The binder, an antibody Fv, covered the N-terminal loop of bacterial large ribosomal subunit protein uL29 and the neighbouring helices, a surface of mixed charged and hydrophobic side chains. All structures and binding outcomes were computed; none was measured.

Target: MADPLKAQDLRQMSDEQLELLYKERVRDLFALRVQASTQRRDVPMEIRKARRDIARILTVKRERELQRQRQASPAPGQSSST

Starting design: VH: EVQLVESGGGLVQPGGSLRLSCAASGLTDEPGNMRWVRQAPGKGLEWVSLIFYFGILKYADSVKGRFIISRHNSKNILYLQMNSLRAEDTAVYFCARDESDSDELVWGQGTAVTVSA VL: DIQLTQSPSFLSASVGDRVTITCRASQGIDNDLAWYQQKPGRAPKLLIYAASTLQSGVPSRFSGSGSGTVFTLTISSLQPEDFATYYCQQYYDYPITFGQGTKLEIK

Predicted complex (target, then binder):
Amino acid sequence: MADPLKAQDLRQMSDEQLELLYKERVRDLFALRVQASTQRRDVPMEIRKARRDIARILTVKRERELQRQRQASPAPGQSSST
Amino acid sequence: EVQLVESGGGLVQPGGSLRLSCAASGLTDEPGNMRWVRQAPGKGLEWVSLIFYFGILKYADSVKGRFIISRHNSKNILYLQMNSLRAEDTAVYFCARDESDSDELVWGQGTAVTVSA
Amino acid sequence: DIQLTQSPSFLSASVGDRVTITCRASQGIDNDLAWYQQKPGRAPKLLIYAASTLQSGVPSRFSGSGSGTVFTLTISSLQPEDFATYYCQQYYDYPITFGQGTKLEIK
């Protein structure tokens, strides 16, 4: 049973916390797939929820990476259009 | 074996404060979310608050701004600081913990809070 | 807020009976529904989560079904120890909410 986790909650997490959660969800997904194929446990919705969480985590990580690239690219010779 | 024991309940006047504790023992090394659920006398269950193992907090609208959930990681103690108490806060308060987002949910025995003039 | 309405509120049945309790959500909640059993003076006990997944250690006479807005808890052969109040709970969105409860009495 998983407590609901919203994208805005992920944005409150540190990079370290987010990476740990990502690794945990990836492990959860692999365990669920093993259960589905070997233990006769039907967990298709749990697989969908784990994949949804992973996708949300990756979205936040991409947003942060893009923001770091913007801040880490000093603007000598770069002109801001807007 | 994980066990949870609540304490800190009692009789308090409206406007008063109480701090509930939930001590965990027998914990595995897996992290878990913790929560408070209350039950008014003769009534059903009401969710109060949640703390994710990574620190995100959630509250029911009826307690926002008055109750503060927190956790002492080194002592495995969950707290609920209840301020500006009202008669409708009268309930047995249960804490509960899960083993990450998995199959097990462990409950304490509950601690009674009575808010009365 | 997502409201959960249980029916019936009270149920009287005999040992050996098949019992069905219904929980209706005010909006779709996928399969994010749990069932709890609570005996007087005790903490709730999780029976079923994800609408139909039986919690470890729960007798197989308990089963759950449904998705979306309508869910059922079934006890296939009622036992004396099943006298309790049963609650559904959604965990789709905040605030987390419970149904009003169904008190099951043994005749």
């Amino acid at each position: 049973m998983a407590d609901p986790l919203k994208a805005q909650d992920l944005r409150q997490m540190s990079d370290e916390q987010l990476e740990l959660l990502y690794k945990e969800r990836v492990r959860d997904l692999f365990a669920l797939r093993v259960q589905a194929s070997t233990q006769r446990r039907d967990v298709p919705m749990e697989i969908r929820k784990a994949r949804r969480d992973i996708a949300r985590i990756l979205t936040v990580k991409r947003e942060r990476e893009l923001q770091r690239q913007r801040q880490a690219s000093p603007a000598p010779g770069q002109s801001s259009s807007t | 074996e994980v066990q949870l024991v609540e304490s800190g309940g009692g009789l308090v006047q409206p406007g008063g404060s109480l701090r509930l504790s939930c001590a965990a023992s027998g914990l595995t090394d897996e992290p878990g979310n913790m929560r408070w659920v209350r039950q008014a006398p003769g009534k059903g269950l009401e969710w109060v608050s949640l703390i994710f193992y990574f620190g995100i907090l959630k509250y029911a609208d009826s307690v926002k701004g008055r109750f503060i959930i927190s956790r002492h990681n080194s002592k495995n103690i969950l707290y609920l600081q209840m301020n500006s108490l009202r008669a409708e806060d009268t309930a047995v308060y249960f804490c509960a913990r899960d083993e990450s987002d998995s199959d097990e949910l462990v409950w304490g025995q509950g601690t009674a809070v009575t808010v009365s003039a | 807020d997502i409201q959960l309405t249980q029916s019936p509120s009270f149920l009287s049945a005999s040992v050996g009976d098949r019992v069905t309790i219904t929980c209706r959500a005010s909006q779709g909640i996928d399969n994010d529904l749990a069932w709890y059993q609570q005996k007087p003076g005790r903490a709730p006990k999780l029976l079923i989560y994800a609408a139909s997944t039986l919690q470890s250690g729960v007798p197989s006479r308990f089963s759950g079904s449904g998705s979306g807005t309508v869910f059922t808890l079934t006890i296939s052969s009622l036992q004396p120890e099943d006298f309790a109040t049963y609650y559904c709970q959604q965990y789709y969105d905040y605030p987390i909410t419970f149904g009003q409860g169904t008190k099951l009495e043994i005749k």

H: and L: mark the binder's heavy and light chains, numbered sequentially; unprefixed residues are the target's.

In round 1, L:p.Thr53Ser was predicted to preserve affinity relative to the starting baseline. The CDR-L2 threonine had no stable contact, and serine only grazed Arg41. The baseline stood.

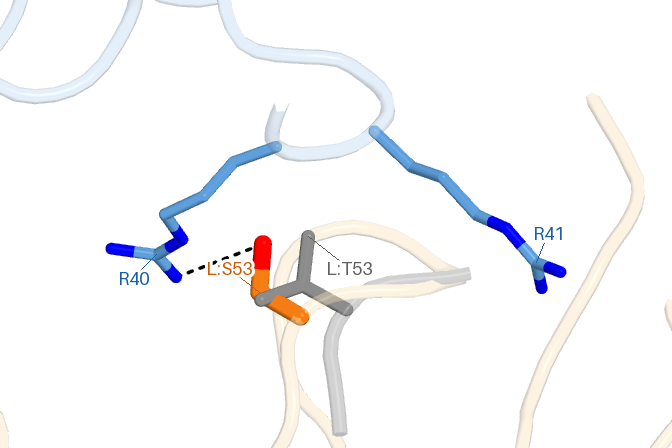
L:p.Thr53Ser near Arg40 and Arg41, with the old side chain gray, the new orange and target residues blue. Only one of the repeated predictions is pictured each time, with dashes for its possible hydrogen bonds; the discussion ignores those that don't recur across predictions.

In round 2, L:p.Tyr94Trp was predicted to leave binding essentially unchanged. Either CDR-L3 aromatic lay against Pro4 and hydrogen-bonded to its backbone. The larger indole also reached Asp3, without evident benefit, and was not kept.

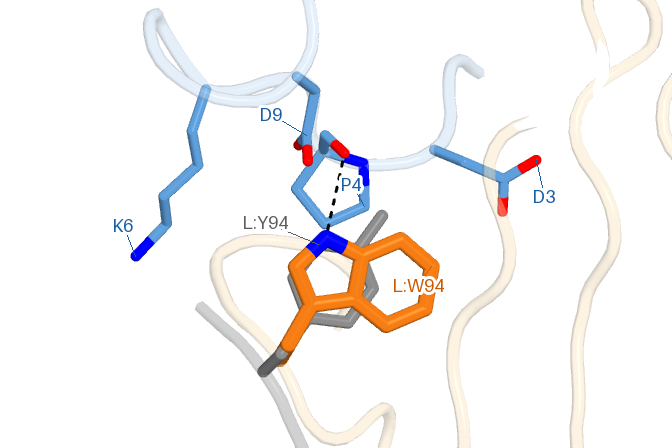
L:p.Tyr94Trp with Asp3, Pro4, Lys6 and Asp9.

Following H:p.Tyr53Phe in round 3, the modelled complex showed impaired binding. The CDR-H2 tyrosine had rested on Glu24 and hydrogen-bonded to it. Phenylalanine, lacking the hydroxyl, merely brushed Leu20, Leu21 and Glu24, probably too little compensation. Tyrosine stayed.

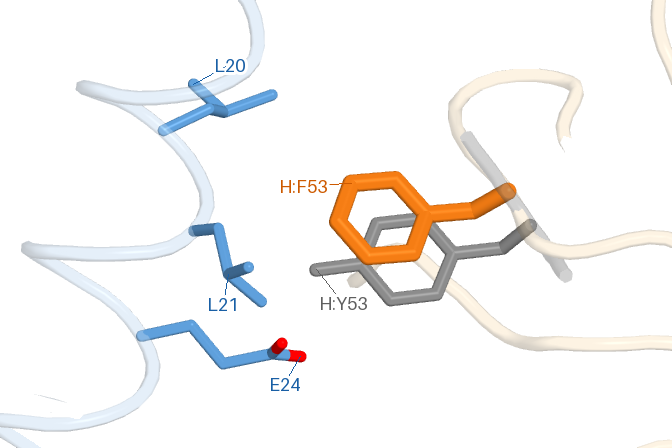
H:p.Tyr53Phe with Leu20, Leu21 and Glu24.

Modelling in round 4 suggested that, upon H:p.Ile56Met + H:p.Asp101Pro + L:p.Tyr94Trp, the binder gained affinity. In CDR-H2, methionine kept isoleucine's contacts with Asp9 and Met13 but not Gln12. In CDR-H3, proline gave up aspartate's Ala2 contact and Arg25 salt bridge, while L:Trp94 again reached Asp3. Elsewhere, H:Glu30 paired with Arg27, L:Tyr92 made a backbone hydrogen bond to Lys6, and L:Asp93 traded its Lys6 salt bridge for packing. No single substitution could be credited, and all three entered the baseline.

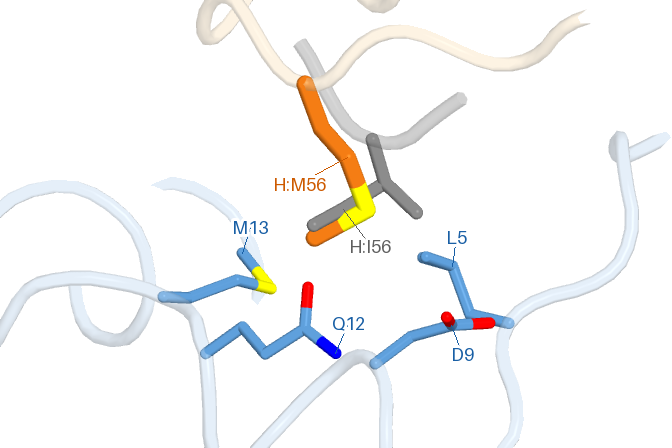
H:p.Ile56Met with Leu5, Asp9, Gln12 and Met13.

In round 5, the binder bearing L:p.Asn31Met was predicted to underperform the baseline. Both CDR-L1 residues lay against Met45, but methionine could not replace the amide's hydrogen bonds to Glu46 and Lys49, the likely cost. Asparagine remained.

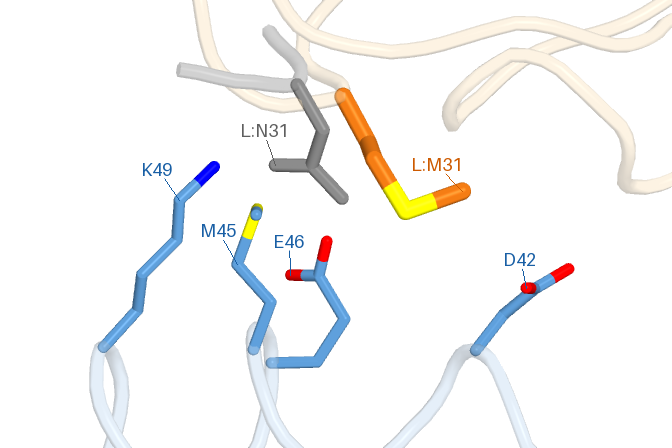
L:p.Asn31Met with Asp42, Met45, Glu46 and Lys49.

In round 6, H:p.Asp103Ser + L:p.Asp30His was predicted to reduce affinity sharply relative to the baseline. The binder adopted a different pose. In CDR-H3, aspartate's hydrogen bond to the Met1 backbone gave way to a backbone hydrogen bond between serine and Arg41. In CDR-L1, histidine lost aspartate's faint contacts with Met45 and Arg52. Their separate effects were unresolved, and both were dropped.

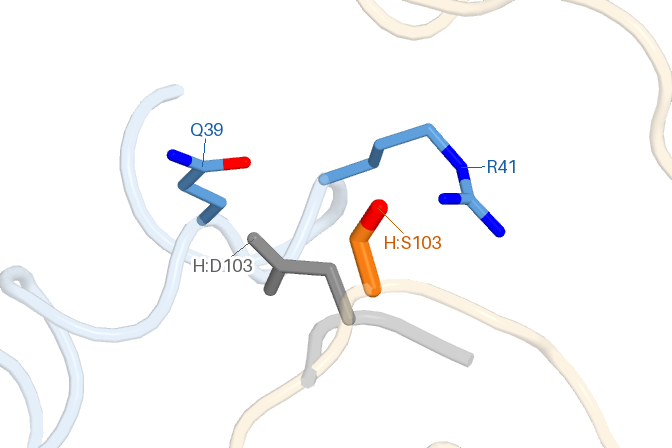
H:p.Asp103Ser with Gln39 and Arg41, the old binder overlaid on the new pose.

In round 7, H:p.Pro31Val + H:p.Asp98Trp was predicted to strengthen binding. H:Asp98, in CDR-H3, had sat near the like-charged Asp3; tryptophan instead packed against Met1 and hydrogen-bonded to its backbone. In CDR-H1, valine skimmed Glu24 where proline had no lasting contact. L:Asp93 regained its Lys6 salt bridge, while H:Glu30 lost its bridge to Arg27. Exchanging repulsion for packing plausibly helped, although neither substitution was isolated. Both were carried forward.

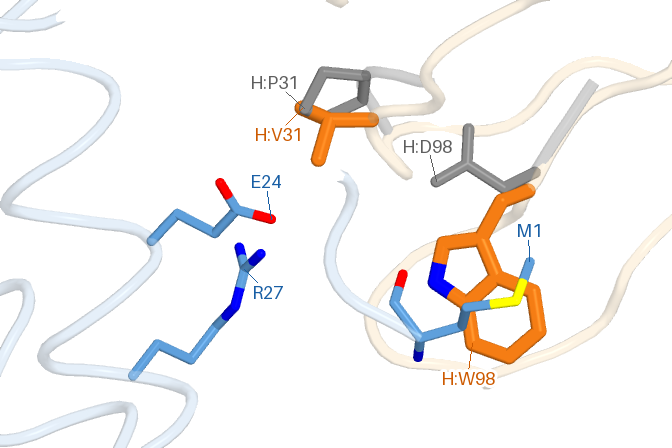
H:p.Pro31Val + H:p.Asp98Trp with Met1, Glu24 and Arg27.

Following H:p.Met56Ile + H:p.Trp98Asp in round 8, the complex showed weaker computed binding. Isoleucine still met Asp9 and Met13, but aspartate forfeited the Met1 contacts and again faced Asp3. H:Tyr53 also lost a hydrogen bond to the Leu20 backbone. The contacts implicated H:98 without proving it, and the baseline held.

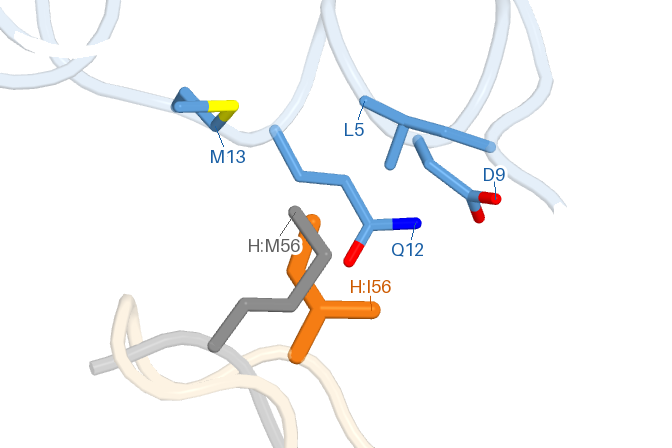
H:p.Met56Ile with Leu5, Asp9, Gln12 and Met13.

Modelling in round 9 suggested that, upon H:p.Arg35His, the binder lost affinity. The CDR-H1 salt bridge to Asp3 became a hydrogen bond, and L:Ile96 came away from Pro4. A shorter, mostly neutral histidine presumably suited the carboxylate less well. Arginine was retained.

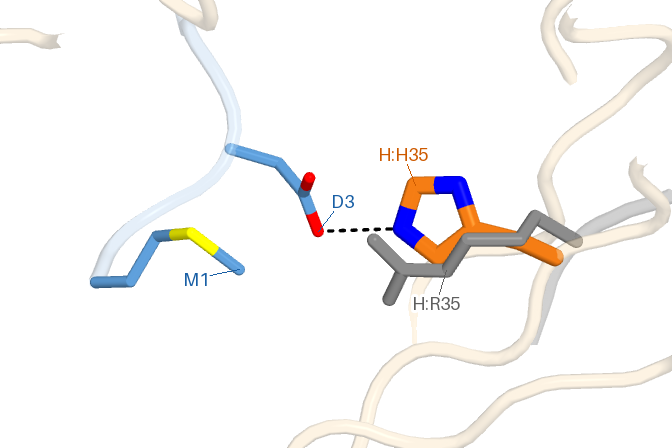
H:p.Arg35His with Met1 and Asp3.

In round 10, the binder bearing H:p.Tyr53Phe was predicted to outperform the baseline. The hydrogen bonds to Glu24 and the Leu20 backbone vanished, but the ring now settled against Leu21 as well as Leu20 and Glu24. H:Phe54 gained contact with Leu20, and H:Asp29 engaged Arg27 through a salt bridge and a backbone hydrogen bond. The substitutions adopted since round 3 had apparently let phenylalanine pack closely enough to offset the missing hydroxyl. It joined the baseline.

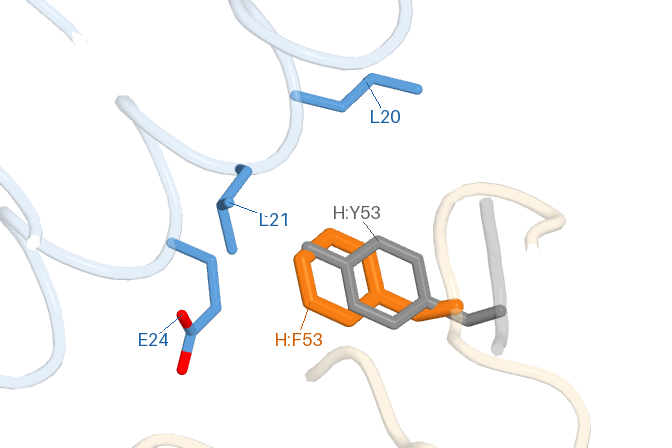
H:p.Tyr53Phe with Leu20, Leu21 and Glu24.

In round 11, H:p.Asp29Tyr + H:p.Arg35Val + H:p.Lys58Arg was predicted to reduce affinity far below the baseline's. The original CDR-H1 and CDR-H2 residues had formed salt bridges with Arg27, Asp3 and Asp9, respectively. Removing the first two charges may have hurt, but the variant could not be placed reliably, leaving its contacts unknown. It was discarded.

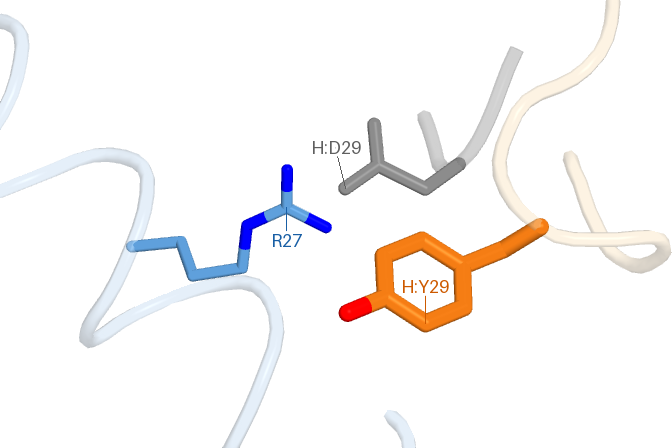
H:p.Asp29Tyr with Arg27, the variant overlaid on the earlier pose.

In round 12, H:p.Asn33Leu + L:p.Tyr92Thr was predicted to weaken binding greatly. Leucine could not supply the CDR-H1 asparagine's hydrogen bond to Asp3, whereas the CDR-L3 tyrosine had only brushed Pro4 and Lys6. With no dependable pose, the cause stayed uncertain. Neither was kept.

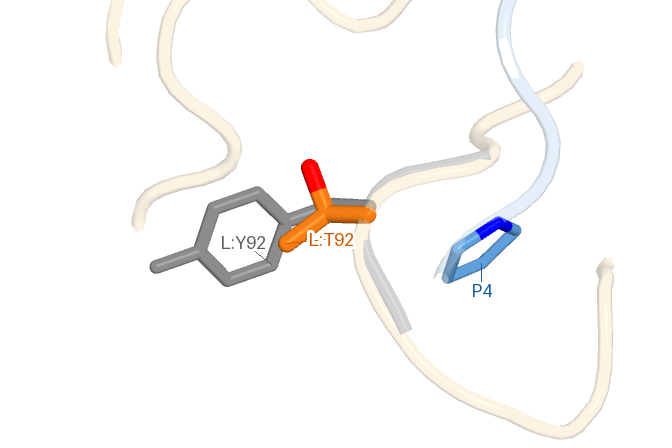
L:p.Tyr92Thr with Pro4, the variant overlaid on the earlier pose.

Following L:p.Asp32Gly + L:p.Tyr92Phe in round 13, the modelled complex showed severely impaired binding. The CDR-L1 aspartate had bridged to Lys49 despite lying near Glu46. In a different pose, glycine made no stable contact, and the L:92 ring grazed Pro44 and Met45 instead of Pro4 and Lys6. Losing the salt bridge possibly unseated the light chain. The baseline stood.

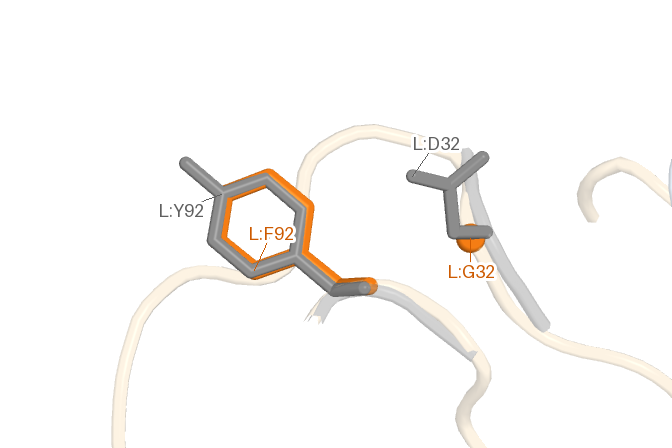
L:p.Asp32Gly + L:p.Tyr92Phe, the old binder overlaid on the new pose.

Modelling in round 14 suggested that, upon H:p.Phe54Asp + H:p.Gly55Val + H:p.Pro101Phe, the binder lost affinity. H:Phe54, in CDR-H2, had covered Leu5, Met13, Gln17, Leu20 and Leu21; aspartate only hydrogen-bonded to Gln17. Valine met Gln12 and Met13 where glycine had skimmed Gln17. H:Pro101 had by then rested on Arg27 and Ala31, whereas phenylalanine scarcely reached Arg27. The pose shifted, bringing new packing for H:Val31 and H:Phe52 but separating H:Asp29 from Arg27 and H:Leu50 from Asp3. Offering a charge to a hydrophobic patch probably contributed, and the set was rejected.

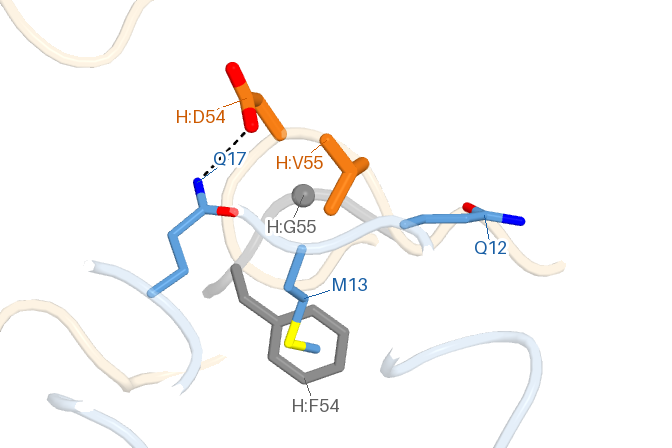
H:p.Phe54Asp + H:p.Gly55Val with Gln12, Met13 and Gln17, the old binder overlaid on the new pose.

In round 15, L:p.Asp30Ser + L:p.Tyr49Pro was predicted to reduce affinity steeply against the baseline. L:Asp30 had hardly touched Met45, while the framework L:Tyr49 had lain against Met1. Proline removed that ring and may have distorted the backbone, though no trustworthy pose emerged to show it. Both were dropped.

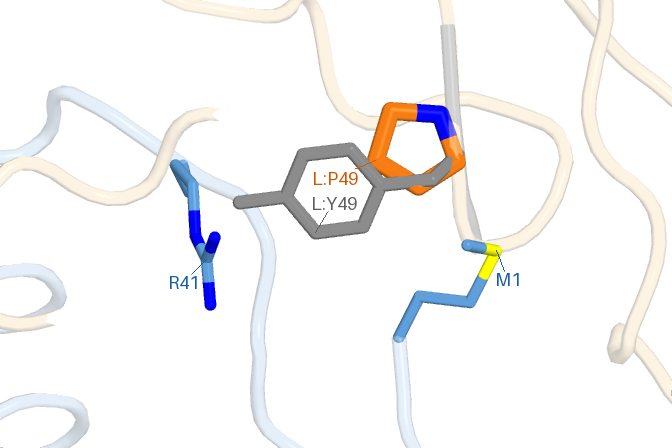
L:p.Tyr49Pro with Met1 and Arg41, the variant overlaid on the earlier pose.

The best design came from round 10 and carried H:p.Pro31Val + H:p.Tyr53Phe + H:p.Ile56Met + H:p.Asp98Trp + H:p.Asp101Pro + L:p.Tyr94Trp. It was predicted to bind far better than the start, through a confidently modelled interface.

Final design: VH: EVQLVESGGGLVQPGGSLRLSCAASGLTDEVGNMRWVRQAPGKGLEWVSLIFFFGMLKYADSVKGRFIISRHNSKNILYLQMNSLRAEDTAVYFCARWESPSDELVWGQGTAVTVSA VL: DIQLTQSPSFLSASVGDRVTITCRASQGIDNDLAWYQQKPGRAPKLLIYAASTLQSGVPSRFSGSGSGTVFTLTISSLQPEDFATYYCQQYYDWPITFGQGTKLEIK

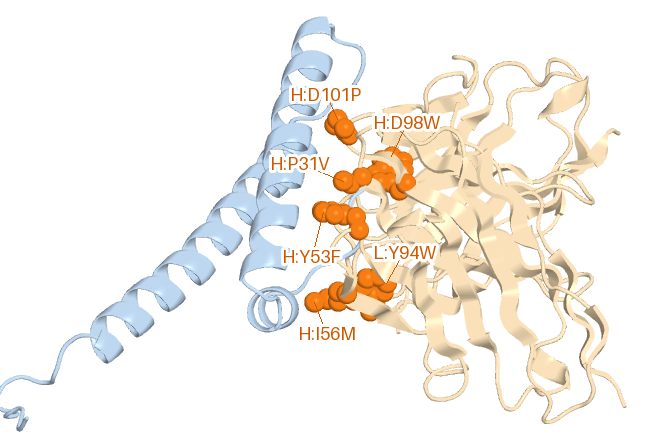
The final complex, target pale blue and binder pale orange, with substituted side chains as orange spheres.

Overall, the predictions favored aromatics around the target's N-terminus: H:Trp98, L:Tyr49 and L:Tyr91 on Met1, and tyrosine or tryptophan at L:94 on Pro4. Beside Asp3, they favored a positive H:Arg35 and a hydrogen-bonding H:Asn33. The patch of Leu5, Met13, Leu20 and Leu21 suited hydrophobic side chains at H:52, H:53, H:54 and H:56, although phenylalanine beat tyrosine at H:53 only where it packed closely. Polar partners completed the interface: H:Asp29 for Arg27, H:Lys58 for Asp9, L:Asp93 for Lys6, and L:Asn31 and L:Asp32 for Lys49. The predictions disfavored histidine at H:35 and methionine at L:31. Less certainly, because these came in combinations, they argued against acids at H:54 or H:98, proline at L:49, and replacing H:Asn33, H:Asp103 or L:Asp32.